A tryptophan, the bulkiest of the amino acids, sits on one helix of a binding site in a DUF4145 domain-containing protein from Weissella. That protein was the target for a 63-residue minibinder, which was altered one or two substitutions at a time. Every structure and every effect on binding described here was computed, and none was measured in an experiment.

Target sequence: MVQEFVAVSYESSNRVNYNYAPSIDNVPDILKAKFPEFYAAYTEAREVESDGHMRSAGMSYRFSLETLIKDYAKSRWPDKSDNIDSLMMGSIIKNYFNSADDPLHHLFTASAWLGNDQTHTIPKHPDKGLNEFKEFLQATQFIIAGQLHSELAQKFIEEGN

Starting binder sequence: QETLAQIFKKILKAFIKNPSKYSKPAMKALYKVISKFVKDNFDDDDEAVEELKELLEEFKKLI

In silico complex, binder last:
Amino acid sequence: MVQEFVAVSYESSNRVNYNYAPSIDNVPDILKAKFPEFYAAYTEAREVESDGHMRSAGMSYRFSLETLIKDYAKSRWPDKSDNIDSLMMGSIIKNYFNSADDPLHHLFTASAWLGNDQTHTIPKHPDKGLNEFKEFLQATQFIIAGQLHSELAQKFIEEGN
Amino acid sequence: QETLAQIFKKILKAFIKNPSKYSKPAMKALYKVISKFVKDNFDDDDEAVEELKELLEEFKKLI
Repeated sequence: MVQEFVAVSYESSNRVNYNYAPSIDNVPDILKAKFPEFYAAYTEAREVESDGHMRSAGMSYRFSLETLIKDYAKSRWPDKSDNIDSLMMGSIIKNYFNSADDPLHHLFTASAWLGNDQTHTIPKHPDKGLNEFKEFLQATQFIIAGQLHSELAQKFIEEGN
Repeated sequence: QETLAQIFKKILKAFIKNPSKYSKPAMKALYKVISKFVKDNFDDDDEAVEELKELLEEFKKLI
């Protein structure tokens, strides 16, 4: 067997940071590579939750989702990065994802709705709404990762392969 | 009937329209989230839940 497998079995000290307790996340690797600001915000949200600060964790997860959407928008329109950084979520959706035929329009509209402090999206039980939000955030991560993979595949085709 | 339920119906309709565009893990995660939203927030006899449940069943066949 390879030495690498044995090291994983007995010793995880070679892994960076928050090593043993909740060390595994379900963040797609392409998001870790392309969106370090999102990943940093998401990791911080997990640390806040792990410390038992559930209200603060909820706010941190919501911030990470906003960061993810901004990072994705900037990856599609890199010449608009300063504008995107200056916008509220609703304006990002209006200006960059405004087609009703685009599934991302509806997904990001739901994200803004769930992240807003409106009475419809704010649960009276913060810990109860937190799990629903985390699952939605996970779905959004997978969908954006799929979009990135599709864009890479399309770019490969356009380059003659 | 909340606007979020209507948004979820639009999401499911849009993904069902182009099912091969998206990965199975992404669609499974979306299914789980919307199914739990319906279970936790609506009575079984709500008309909005009926259409959303029908869309969820159709969506599930694609994953």

The binder met the target with two helices. On the first, Leu4 and Ile7 lay against that tryptophan, the target's Trp113, while Ala14 and Phe15 reached target Pro103. The second ran along the target's Glu135, Phe136, Ala139, Phe142 and Ile143. Each variant was made from the best design so far, the baseline, and compared with it.

Changing leucine 4 to isoleucine and phenylalanine 15 to leucine left predicted binding about the same. Leu4 had covered target Ala110, Trp113 and Leu114, and Phe15 had bridged target Pro103 and Ile143. Both replacements were hydrophobic, but the variant's pose was too uncertain to show whether they did the same jobs.

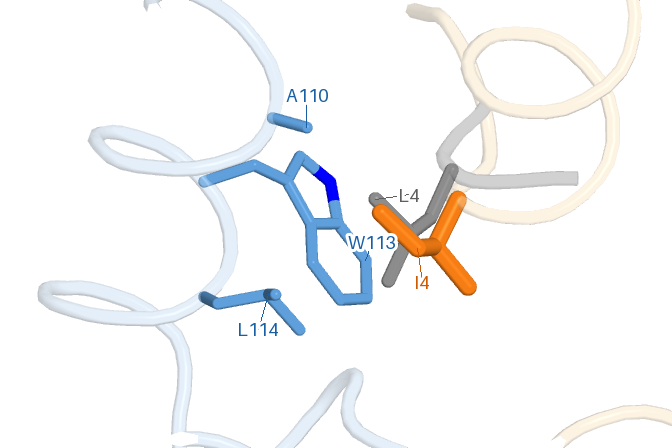
Leucine 4 to isoleucine, with the old side chain in gray, the new one in orange and the target's Ala110, Trp113 and Leu114 in blue. Only one of the repeated predictions is pictured each time, with dashes for its possible hydrogen bonds; the text follows the consensus of the predictions, so the two can differ.

Alanine 29 to glycine with lysine 32 to glutamine also scored level with the baseline. Ala29 had rested on target Ala139 and Phe142, whereas glycine only grazed Phe142, and the binder's Ala26 lost that ring too. Gln32 gave up a faint contact with target Glu135. These losses apparently cost little.

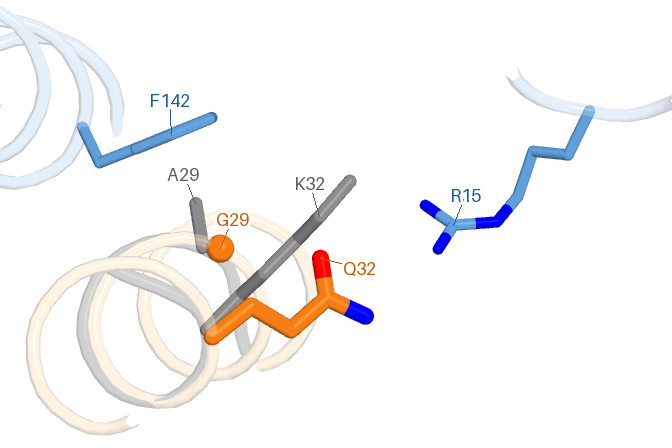
Alanine 29 to glycine and lysine 32 to glutamine, with the old binder overlaid on the new pose near target Arg15 and Phe142.

Leucine 4 to threonine plus isoleucine 7 to valine was predicted to impair binding. Both original residues had pressed against target Ala110 and Trp113. No reliable pose emerged, but two smaller side chains, one of them polar, would plausibly cover that hydrophobic patch less well.

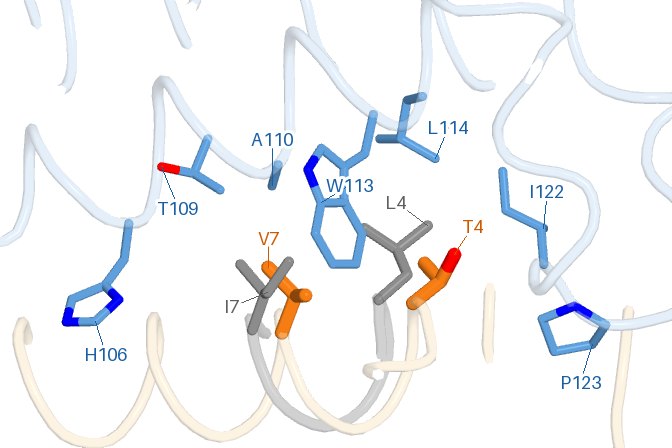
Leucine 4 to threonine and isoleucine 7 to valine, beside target His106, Thr109, Ala110, Trp113 and Leu114.

On its own, isoleucine 11 to tyrosine scored below the baseline. Ile11 had sat against target His106 and Leu107, midway along the first helix's contact face. The tyrosine could not be placed with confidence, though its large ring and hydroxyl may have been hard to accommodate there.

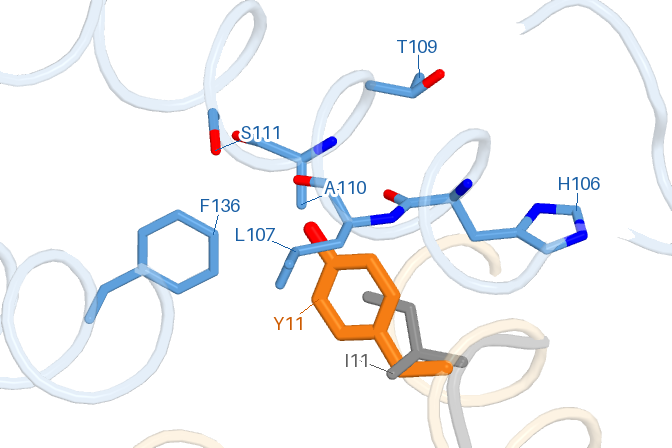
Isoleucine 11 to tyrosine, overlaid on the baseline pose near target His106, Leu107, Ala110 and Phe136.

Phenylalanine 15 to leucine, this time with lysine 36 to arginine, made no appreciable difference in silico. Leu15 kept target Pro103 but let go of Ile143, while Arg36 preserved the positive charge and the salt bridge to target Glu135. New packing elsewhere, including binder Leu30 on target Ala139, brought no net benefit.

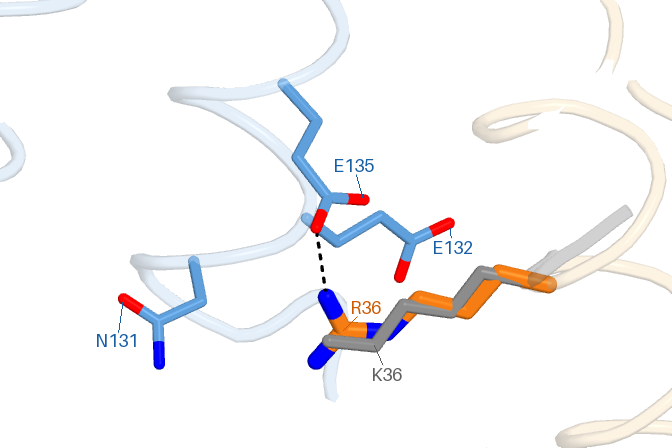
Lysine 36 to arginine, with target Asn131, Glu132 and Glu135.

Lysine 17 to histidine together with valine 33 to aspartate gave a predicted loss. Lys17 had only brushed target Asp101, but Val33 had nestled against target Glu135 and Phe136. A carboxylate between an acid and an aromatic ring is a likely problem, although the pose was uncertain and neither substitution was tried alone.

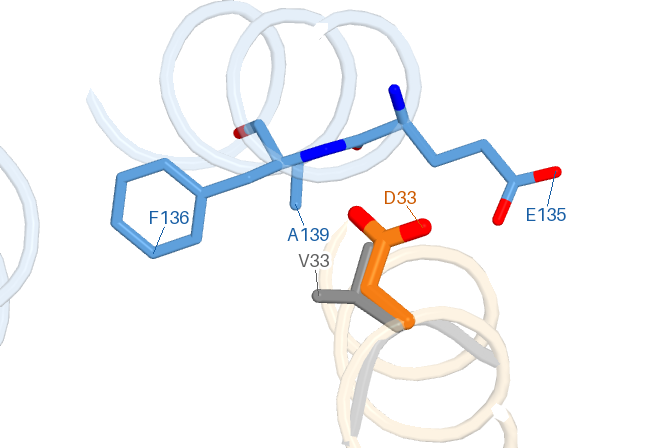
Valine 33 to aspartate, overlaid on the baseline pose near target Glu135, Phe136 and Ala139.

With lysine 10 to serine and aspartate 40 to glutamate, expected affinity was essentially unchanged. Lys10 had leaned on target His106, and Asp40 had sat near the like charge of target Glu132. Glutamate retained that negative charge, but the model was too uncertain to trace either new side chain's contacts.

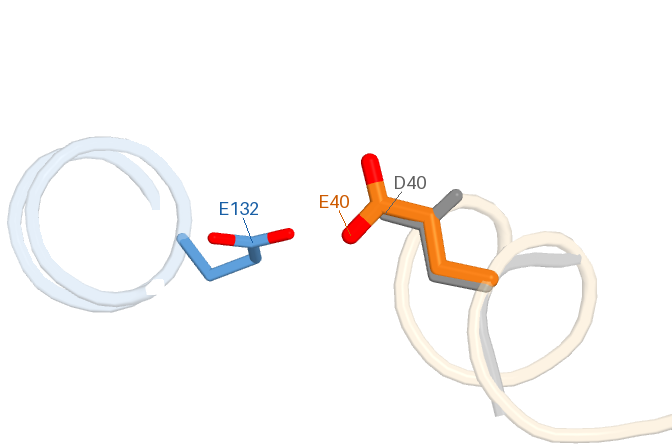
Aspartate 40 to glutamate, overlaid on the baseline pose beside target Glu132.

The variant combining glutamate 2 to asparagine and leucine 30 to lysine underperformed in silico. Glu2, in a loop, had lightly touched target Trp113, as Leu30 had target Ala139 and Ile143. Without a dependable pose, one can only infer that a charge facing those nonpolar residues may have been costly.

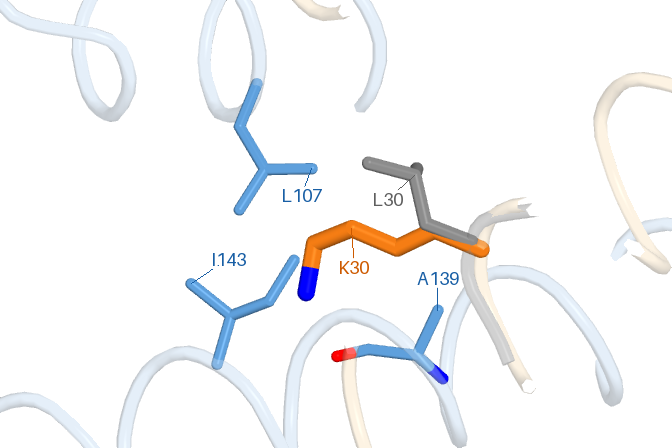
Leucine 30 to lysine, overlaid on the baseline pose near target Leu107, Ala139 and Ile143.

Lysine 10 to leucine with leucine 30 to isoleucine scored about even with the baseline. Leu10 lay on target His106 just as lysine had, suggesting that this contact did not need a charge. Ile30 fitted more closely against target Ala139 and Ile143, to no overall advantage.

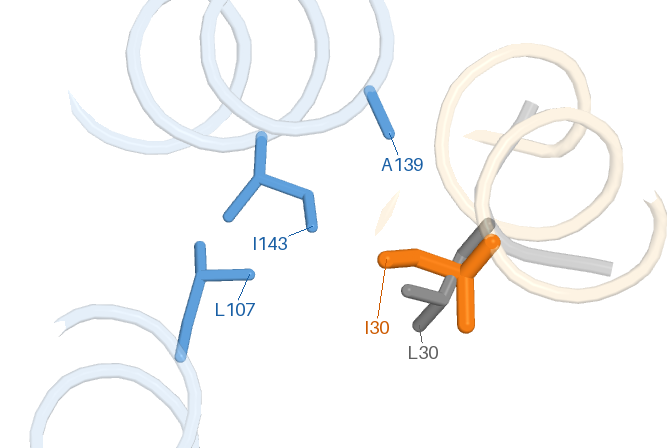
Leucine 30 to isoleucine, with target Leu107, Ala139 and Ile143.

Alanine 26 to lysine paired with leucine 30 to phenylalanine was expected to reduce affinity. The small Ala26 had tucked against target Phe142 and Ile143, with Leu30 skimming the same hydrophobic surface. Enlarging both may have crowded the helices apart, but the resulting pose was not trustworthy enough to tell.

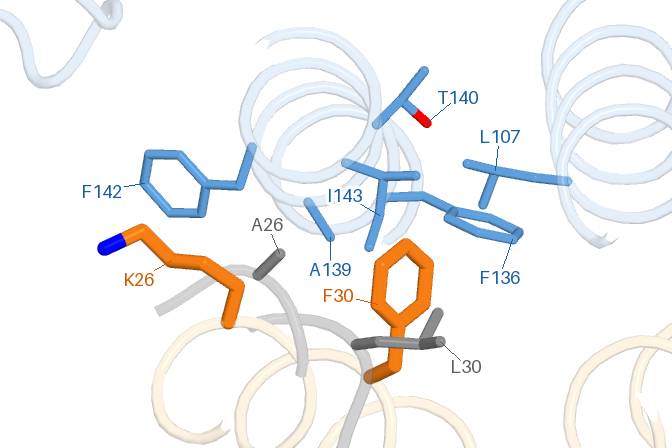
Alanine 26 to lysine and leucine 30 to phenylalanine, among target Leu107, Phe136, Ala139, Phe142 and Ile143.

Threonine 3 to methionine and alanine 29 to tryptophan produced neither a predicted gain nor a loss. Thr3, in a loop, had no stable partner, while Ala29 had contacted target Ala139 and Phe142. The new pose was unresolved, so the contacts do not explain why so much bulk was tolerated.

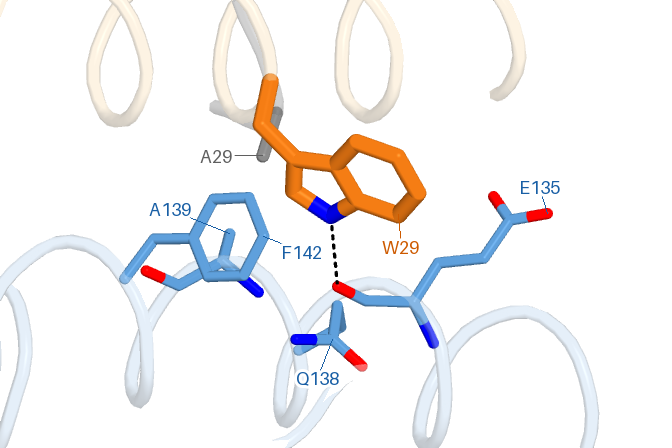
Alanine 29 to tryptophan, with target Glu135, Gln138, Ala139 and Phe142.

Alanine 14 to isoleucine with proline 25 to methionine scored far above the baseline, and both substitutions were carried forward. Ile14 kept target Pro103 and extended to Asp101. Met25 settled onto target Phe142, which proline had hardly reached. Binder Ile7, Leu30 and Lys32 gained packing as well. Longer side chains probably helped, and removing a proline may have steadied the second helix, but the credit cannot be divided.

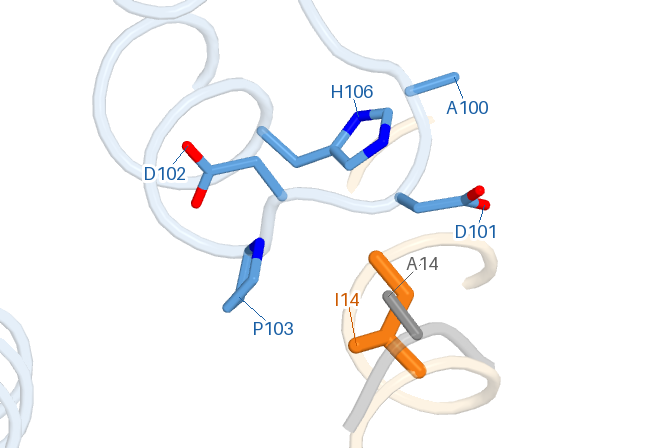
Alanine 14 to isoleucine, with target Ala100, Asp101, Asp102, Pro103 and His106.

Isoleucine 11 to leucine plus methionine 25 to glutamate brought a large predicted gain and became the new baseline. Leu11 held target His106 and Leu107 and added Pro103, perhaps because its different branching fitted better. Glu25 still lay against target Phe142, so that contact did not require methionine. The pair came out ahead despite losing binder Glu2's backbone hydrogen bond to target Trp113 and binder Leu30's packing on target Ala139.

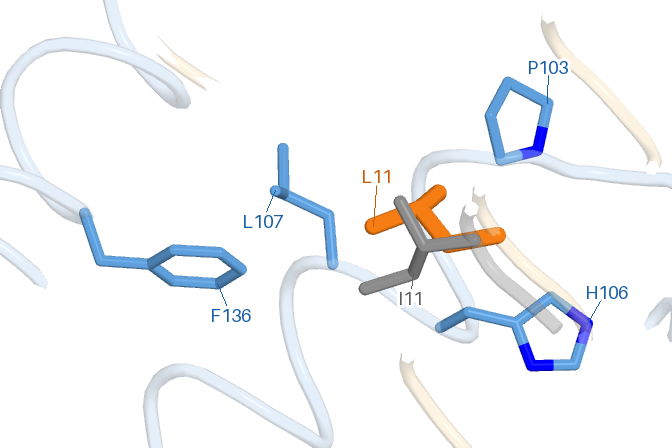
Isoleucine 11 to leucine, with target Pro103, His106, Leu107 and Phe136.

A single substitution, asparagine 41 to aspartate, was predicted to improve binding and was kept. Asn41 had made no lasting target contact, and Asp41 sat near target Glu132, a pairing of like charges that does not explain the result. The benefit may have been indirect: binder Glu2 recovered its hydrogen bond to target Trp113, and binder Lys36 gained packing and a salt bridge with target Glu135.

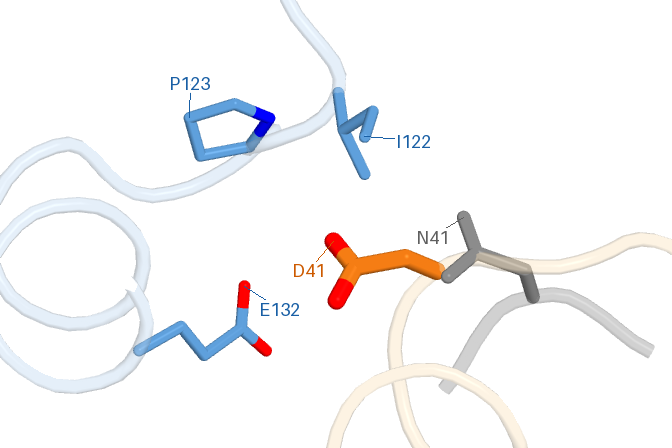
Asparagine 41 to aspartate, with target Ile122, Pro123 and Glu132.

Valine 33 to tyrosine scored far below this baseline. Tyrosine kept target Phe136 but traded Glu135 for Leu114 and Glu132. Around it, binder Phe8 came off target Phe136, binder Phe37 came off target Glu132, and binder Lys36 shifted its packing from Glu135 to Glu132. The ring seems to have made its own contacts at its neighbours' expense.

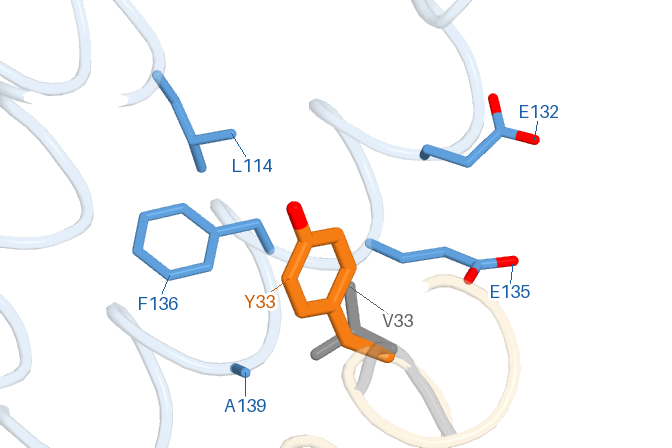
Valine 33 to tyrosine, with target Leu114, Glu132, Glu135, Phe136 and Ala139.

Isoleucine 14 to alanine with phenylalanine 15 to valine left expected affinity about where it was, and the baseline stood. Ala14 lost target Asp101, and position 15 moved from target Ile143 to Pro103. Binder Lys17 formed a salt bridge with Asp101 and binder Leu30 picked up Ile143, which may have compensated. Ile14 was therefore dispensable in this setting.

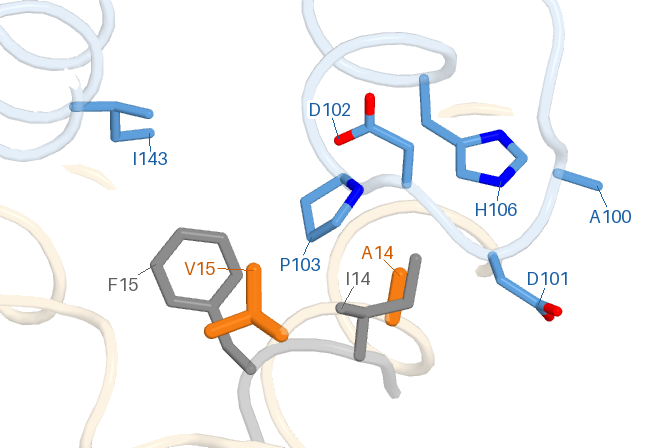
Isoleucine 14 to alanine and phenylalanine 15 to valine, near target Asp101, Pro103, His106 and Ile143.

Glutamate 25 to aspartate with phenylalanine 37 to isoleucine underperformed the baseline in silico. Both smaller residues kept their target partners, Phe142 for position 25 and Leu114 and Glu132 for position 37. Elsewhere, the binder lost Glu2's hydrogen bond, Phe8's contact with target Phe136 and Lys36's packing on target Glu135, suggesting a shift in how it was seated.

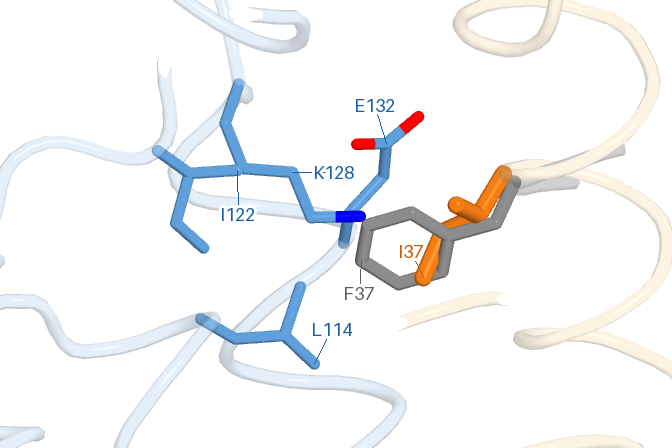
Phenylalanine 37 to isoleucine, with target Leu114, Ile122, Lys128 and Glu132.

The best design overall carried isoleucine 11 to leucine, alanine 14 to isoleucine, proline 25 to glutamate and asparagine 41 to aspartate. It scored far above the starting binder, and its interface was predicted with confidence.

Final binder sequence: QETLAQIFKKLLKIFIKNPSKYSKEAMKALYKVISKFVKDDFDDDDEAVEELKELLEEFKKLI

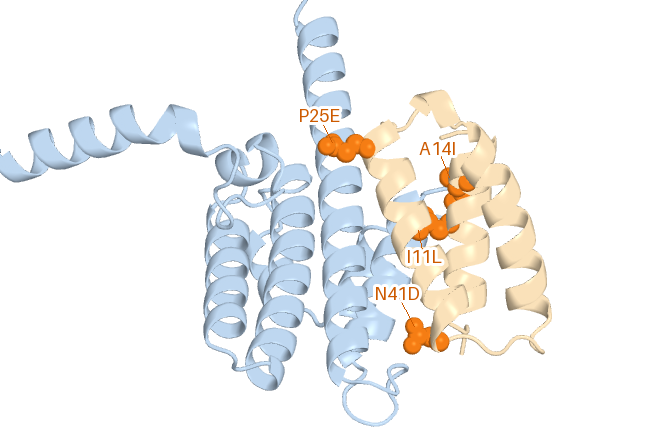
The final complex, with the target in pale blue, the binder in pale orange and the side chains that differ from the start as orange spheres.

For this target, the predictions favor a hydrophobic stripe on the binder's first helix: Leu4 and Ile7 over target Ala110 and Trp113, Phe8 on target Phe136, and an aliphatic Leu11 among target Pro103, His106 and Leu107. Positions 14 and 15 accepted nonpolar side chains of several sizes. On the second helix, they favor a residue at 25 long enough to lie on target Phe142, a small one at 26, an aliphatic one at 30 and a compact valine at 33, with Phe37 retained, though of these only position 33 was varied alone. Charged residues border this core, with binder Lys32 and Lys36 pairing with target Glu135, binder Asp40 pairing with target Lys128, and aspartate preferred to asparagine at 41.

The clearest things to avoid are tyrosines at binder positions 11 and 33. On the less direct evidence of paired substitutions, the predictions also disfavor a charge at 30 or 33, added bulk at 26 and 30 together, and shrinking either 4 and 7 or 25 and 37.